Interviewer: How does an antibody hold a surface crowded with arginines, each a positive charge on a long, flexible stalk? That is the problem posed by this site on a YlxR domain-containing protein from Micrococcales.

The target is: MSEAAPAGPVRMCVGCRGRDARSTLLRVVVIAREGSPSLVIDRARCLPGRGAWVHARVECVDLAVRRKAFGRALRATIGLDPAEVREQIVKLAVQEQLDTGAEGVGR

The starting antibody Fv is: VH: QVQLKESGPDLVQPSQTLSLTCTVSGFSLTSYTVHWVRQPPGKGLEWVGTLWSEGNTRYNSALKSRLSISRDTSKNQVFLKLSSLETEDTAMYYCTRVPDDEDDYTYFDYWGQGTSVTVSS VL: DIQMTQTTSSLSASLGDRVTFSCRASQDIFKDLNWYQQKPDGTVKLLIFYTSNLHSGVPSRFSGSGSGTDYSLTIANLEQEDFATYFCQQDMDYPFTFGSGTKLEIK

The two are predicted to dock like this:
Amino acid sequence: MSEAAPAGPVRMCVGCRGRDARSTLLRVVVIAREGSPSLVIDRARCLPGRGAWVHARVECVDLAVRRKAFGRALRATIGLDPAEVREQIVKLAVQEQLDTGAEGVGR
Amino acid sequence: QVQLKESGPDLVQPSQTLSLTCTVSGFSLTSYTVHWVRQPPGKGLEWVGTLWSEGNTRYNSALKSRLSISRDTSKNQVFLKLSSLETEDTAMYYCTRVPDDEDDYTYFDYWGQGTSVTVSS
Amino acid sequence: DIQMTQTTSSLSASLGDRVTFSCRASQDIFKDLNWYQQKPDGTVKLLIFYTSNLHSGVPSRFSGSGSGTDYSLTIANLEQEDFATYFCQQDMDYPFTFGSGTKLEIK
């Protein structure tokens, strides 16, 4: 039985399908750039439209790409290029490792 | 209670356009995604197309050039139009629902009873 | 397109038996696999989604398992209403595709 449900809103990562507090996930949206759809991270959670949620971990974005999950979750009618989103997640994962290493013992 | 019911002609001729209606009740078309799925006689099921709750569509590429899916939300109706009919379009046609959640699942949680369409001269 | 293969076209079993249905995908579908029951009158209902989750109202004698390319549906303790055709469907990628079905017949 789940006795320790998260206090805030819960979302599913489209990569690993794990459910987590929304505060731990990145919102990804489609925006129009020069008449073409582009996949972007909505860090401020202020952009309109349907969002997909993913952990800020390389393995989760890579799994979402292999599962073609962004297109399904965002209801895209054409293919979406995940490269920019992946690049930003790599940068966030590196920053998290540095922050954790600063707090960790002996590493 | 959730219901979907397909209606339309049961016999049509090649080269004509098939027009089917799915009438829904127990849920809003602006909250749930509806799909069309068909089953030719003695064969497996084939996904035809999707009408998302936001109103946009996606079609099976094999049918895309001949297919149009639309809706009238005030009448709780979804429409399928398939032009330039061929005998291979003979099938049982179903409309189905998908739960509208934040996940990317496409499992069809409720199905209509189906309507049989024969394309023959 | 992802091909879904149900090699067995029919099974015979008796009331109270346990039966297992097999479904194979032409590539890894990351557990994006659903099971449906079709009665002789053409009525279709969802049994299982995402490999192993029972849909609301489905008896616990139904279960699903699998990963990668190989998936199974099991019915324990067969009842009269279970004699129907069972088919799998993948929802990883468009077009969503179905197996050809396995008919369960009374022995």

Designer: Every structure and binding effect here is a model's prediction, with nothing measured. Numbering is sequential along each chain, and binder residues are marked heavy or light.

Interviewer: What do heavy D100W, E102Q and D103L do in CDR-H3?

Designer: Predicted binding is far weaker. Originally, heavy E102 forms a salt bridge with target R11, heavy D103 pairs with target R19 and rests against M12, and heavy D100 has no steady partner. The variant cannot be placed reliably, so blaming the lost negative charge is only an inference. The starting design remains the template, the running best on which each step builds.

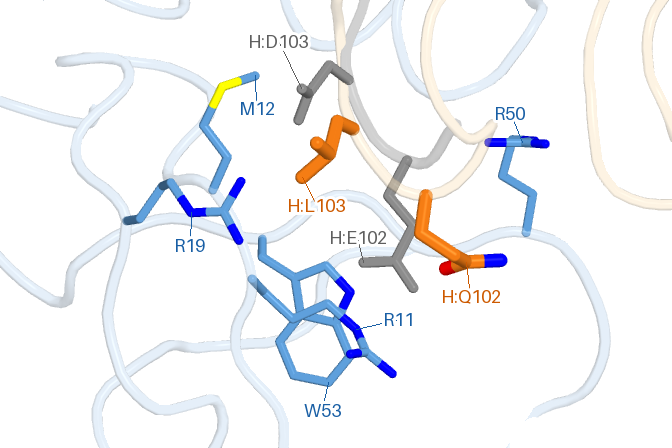
Heavy D103L and E102Q, with old side chains gray, new ones orange, and target residues including R11, M12 and R19 blue. Each close-up shows one of several predicted models, with close polar atoms joined by dashes; the text counts only contacts that most of the models share.

Interviewer: And light D91Y, in CDR-L3?

Designer: It is predicted to bind more tightly and becomes the template. Either residue hydrogen-bonds to target R72 through its backbone, so that contact doesn't explain the gain. Elsewhere, heavy W52 and R58 add packing along target A76 to I78, while CDR-H3 loses contacts with target R50 and A73.

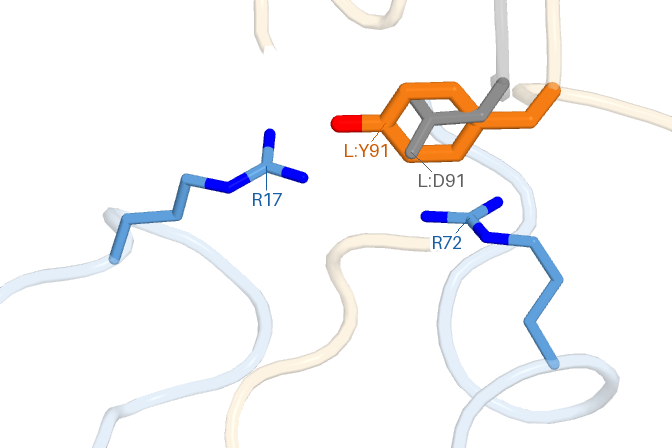
Light D91Y with target R17 and R72.

Interviewer: What about light Y94R in the same loop?

Designer: Predicted binding falls sharply. The tyrosine lies against target R72, whereas the arginine finds no lasting contact, plausibly because like charges repel.

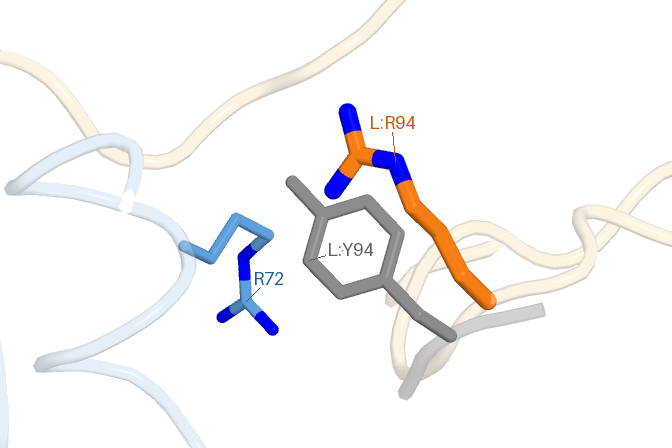
Light Y94R with target R72.

Interviewer: Suppose heavy S53R, in CDR-H2, comes with heavy D104M.

Designer: That pair is predicted to bind more weakly. Heavy 53 trades a hydrogen bond to target R75 for a positive charge near R50 and R75. Heavy 104 gains packing on target M12, V14 and A73 and a backbone hydrogen bond to R17, but surrenders salt bridges to R17, R67 and R72. Either edit could be responsible.

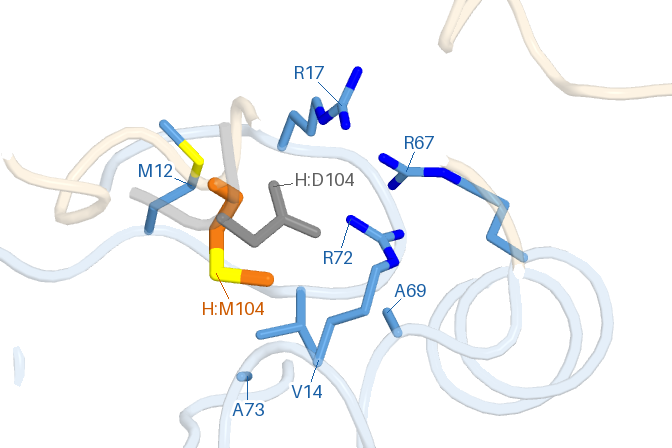
Heavy D104M among target M12, V14, R17, R67, R72 and A73.

Interviewer: How do heavy N56D and light D93Y fare?

Designer: Predicted binding is much weaker. Heavy 56, in CDR-H2, loses its hydrogen bond to the backbone of target R75. Light 93 still touches target K68, but a neutral tyrosine cannot keep the salt bridge.

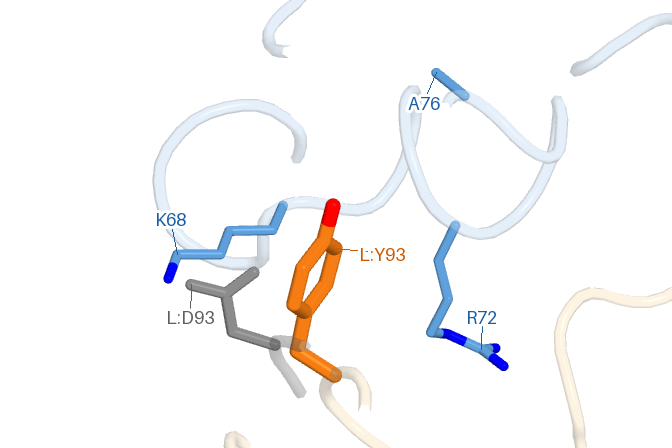
Light D93Y with target K68, R72 and A76.

Interviewer: What follows from light D32E, in CDR-L1, with light M92T?

Designer: Predicted binding is stronger, and both edits enter the template. The longer acid pairs with target R67 and R72 instead of R17 and R72. Threonine preserves methionine's packing on target R67 and backbone bond to R72. Light Y91 and F96 now also press against target R72, which may help, though neither edit can take sole credit.

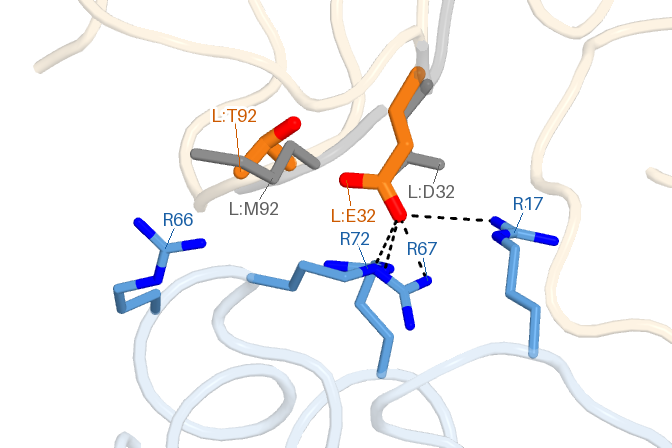
Light M92T and D32E with target R17, R66, R67 and R72.

Interviewer: Consider heavy T57R with light F30Y and Y91F.

Designer: This variant is predicted to bind more weakly. Heavy 57 only grazes target T77 either way, and both rings at light 30 cover target L63, R66 and R67. Light 91 keeps its backbone bond to target R72 but loses its packing there, a possible cause.

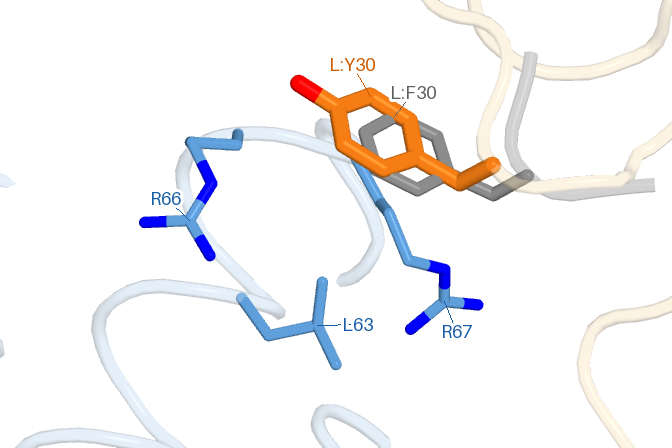
Light F30Y with target L63, R66 and R67.

Interviewer: And heavy D103I with light T92D?

Designer: Predicted binding weakens greatly. Heavy 103 exchanges its salt bridge to target R19 for nonpolar contact with M12. Light 92 gains a salt bridge to target K68 but stops packing on R67. The new contacts apparently cannot repay the losses.

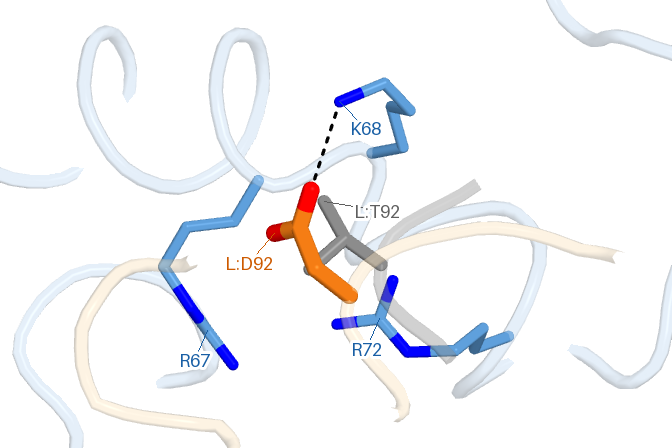
Light T92D with target R67, K68 and R72.

Interviewer: What happens with heavy E54W, heavy D104L and light E32H?

Designer: The design is predicted to bind far more weakly. In the template, heavy E54 pairs with target R50 and R75, heavy D104 with target R17, R67 and R72, and light E32 with the latter two. Removing these acids probably spoils the charge match, but there is no trustworthy pose to inspect.

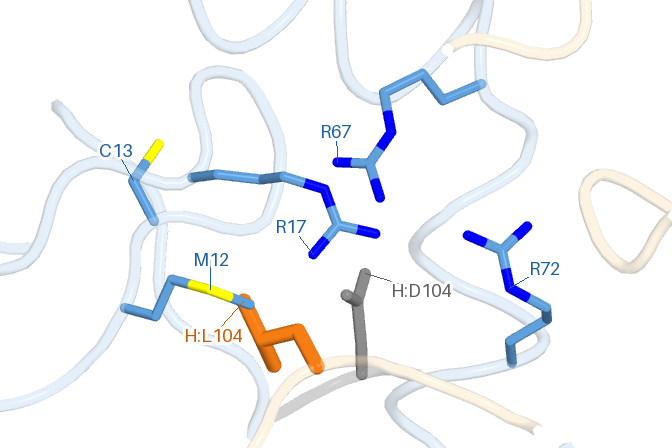
Heavy D104L, laid onto the template's pose, with target R17, R67 and R72.

Interviewer: What if light Y91D restores the original residue?

Designer: Much weaker binding is predicted. The backbone bond to target R72 survives, but the ring is gone, and light Y94 and F96 also lose their hold on that arginine. This single edit suggests that the tyrosine helps organize an aromatic cluster.

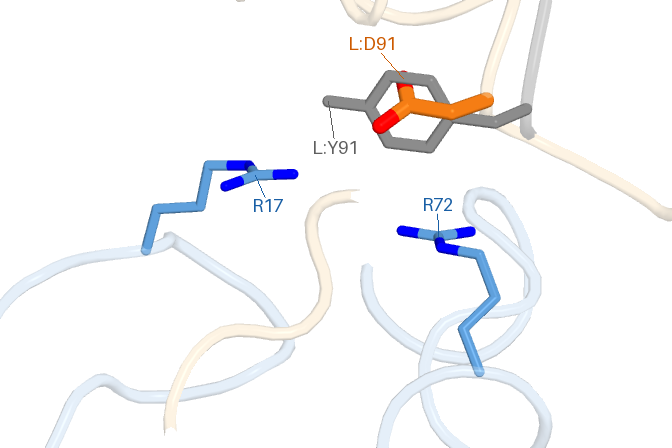
Light Y91D with target R17 and R72.

Interviewer: How about light Y91L with T92I?

Designer: Predicted binding drops steeply. Isoleucine keeps threonine's contacts, but leucine retains only the backbone bond to target R72, which also loses light Y94's packing and heavy D104's salt bridge. Hydrophobicity alone may be insufficient here.

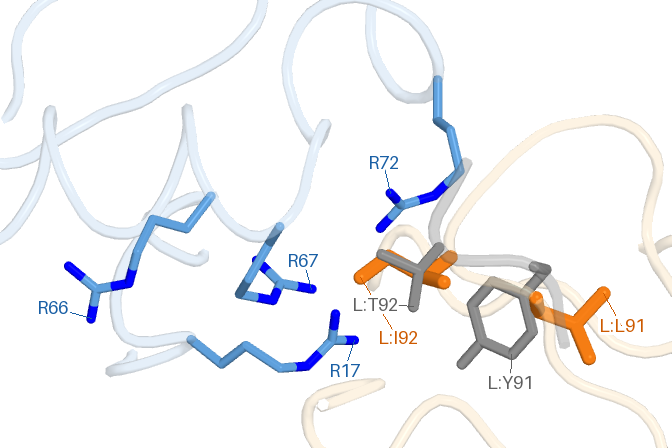
Light T92I and Y91L with target R17, R66, R67 and R72.

Interviewer: What do light F30I and E32D do in CDR-L1?

Designer: They make predicted binding far weaker. Isoleucine still covers target L63, R66 and R67, adding a backbone bond to R67. The shorter acid swaps target R72 for R17, and light Y91 stops packing against target R72, so the cost may center on that arginine.

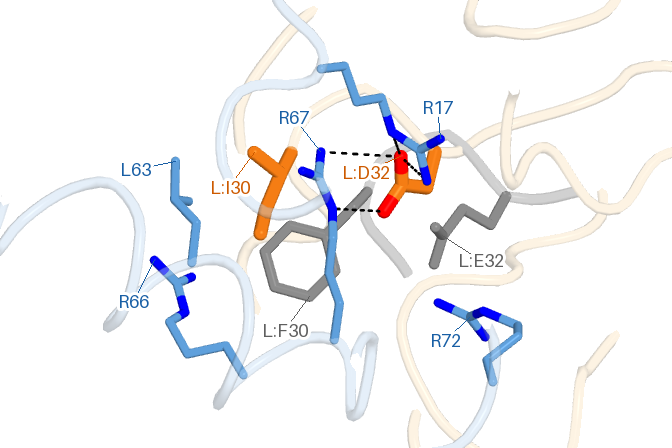
Light F30I and E32D with target R17, L63, R66, R67 and R72.

Interviewer: And light T92F alone?

Designer: It is predicted to bind much more weakly. Phenylalanine keeps the contacts with target R67 and R72 and even reaches R66, yet light F96 leaves target R72. The rigid ring may disturb the loop's fit.

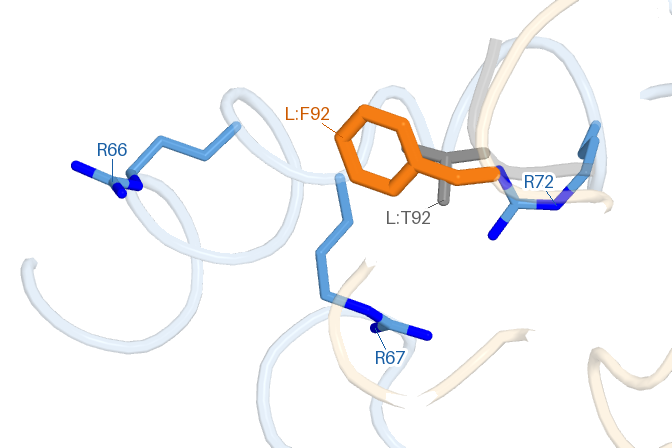
Light T92F with target R66, R67 and R72.

Interviewer: Take heavy T33K, in CDR-H1, with heavy D104E.

Designer: Far weaker binding is predicted. In the template, heavy T33 just brushes target R75, while heavy D104 bridges three arginines. Lysine might be repelled, or the longer acid might fit poorly, but the pose is too uncertain to say.

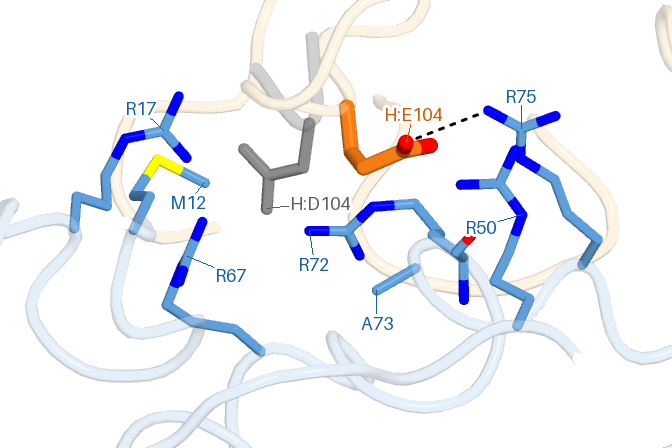
Heavy D104E with target M12, R17, R67 and R72.

Interviewer: What about heavy E54R with light Y94F?

Designer: Predicted binding is weaker. Phenylalanine still rests on target R72, whereas heavy 54 loses its salt bridges to target R50 and R75. The charge reversal seems the likelier cause, though it isn't isolated.

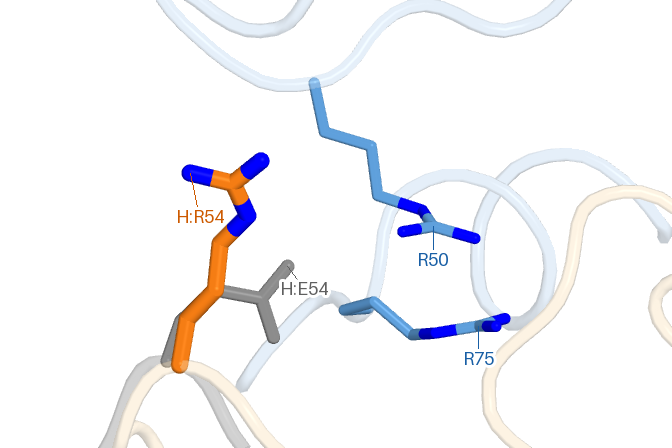
Heavy E54R with target R50 and R75.

Interviewer: And heavy S53E, V98E and D103E?

Designer: This design is predicted to bind more tightly and becomes the template. Heavy 53 replaces its hydrogen bond with salt bridges to target R50 and R75. Heavy 103 stays paired with target R19, adding packing on M12 and a backbone bond to R17. Heavy 98 has no steady partner before or after, and heavy D104 lets go of target R72. The credit belongs to the combination.

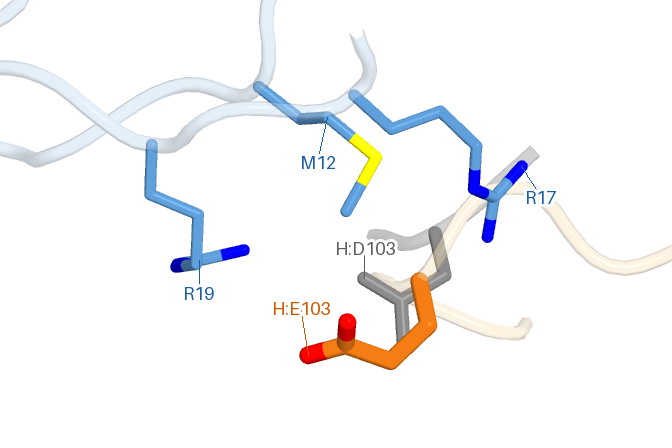
Heavy D103E with target M12, R17 and R19.

Interviewer: Which design is best overall?

Designer: That one, carrying heavy S53E, V98E and D103E with light D32E, D91Y and M92T. Its interface is confidently modelled, and it is predicted to bind far more tightly than the start.

Its sequence is: VH: QVQLKESGPDLVQPSQTLSLTCTVSGFSLTSYTVHWVRQPPGKGLEWVGTLWEEGNTRYNSALKSRLSISRDTSKNQVFLKLSSLETEDTAMYYCTREPDDEEDYTYFDYWGQGTSVTVSS VL: DIQMTQTTSSLSASLGDRVTFSCRASQDIFKELNWYQQKPDGTVKLLIFYTSNLHSGVPSRFSGSGSGTDYSLTIANLEQEDFATYFCQQYTDYPFTFGSGTKLEIK

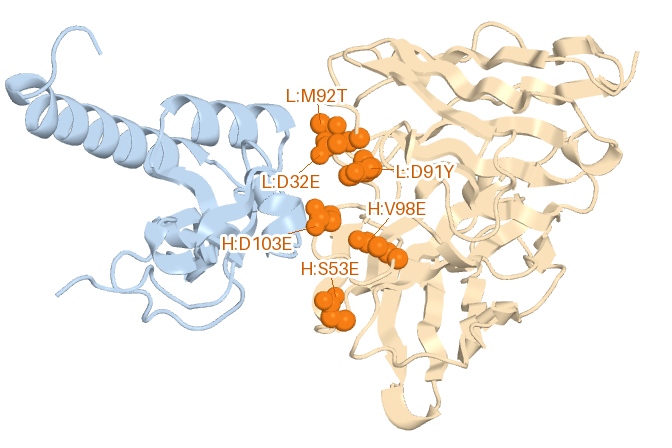
The final complex, with the target pale blue, the binder pale orange and edited side chains as orange spheres.

Interviewer: So what does this target want?

Designer: The predictions favor acids facing its positive charges: heavy E53 and E54 at target R50 and R75, heavy E103 at target R19, heavy D104 at target R17 and R67, light E32 at target R67 and R72, and light D93 at target K68. They also favor rings against arginines, especially light Y91, Y94 and F96 around target R72, with a compact threonine at light 92. Light F30 covers the target helix near R67, while heavy W52, N56 and R58 hold target R75 to I78. They argue against adding positive charge near these arginines, trading paired acids for hydrophobic side chains, or disturbing the aromatic cluster.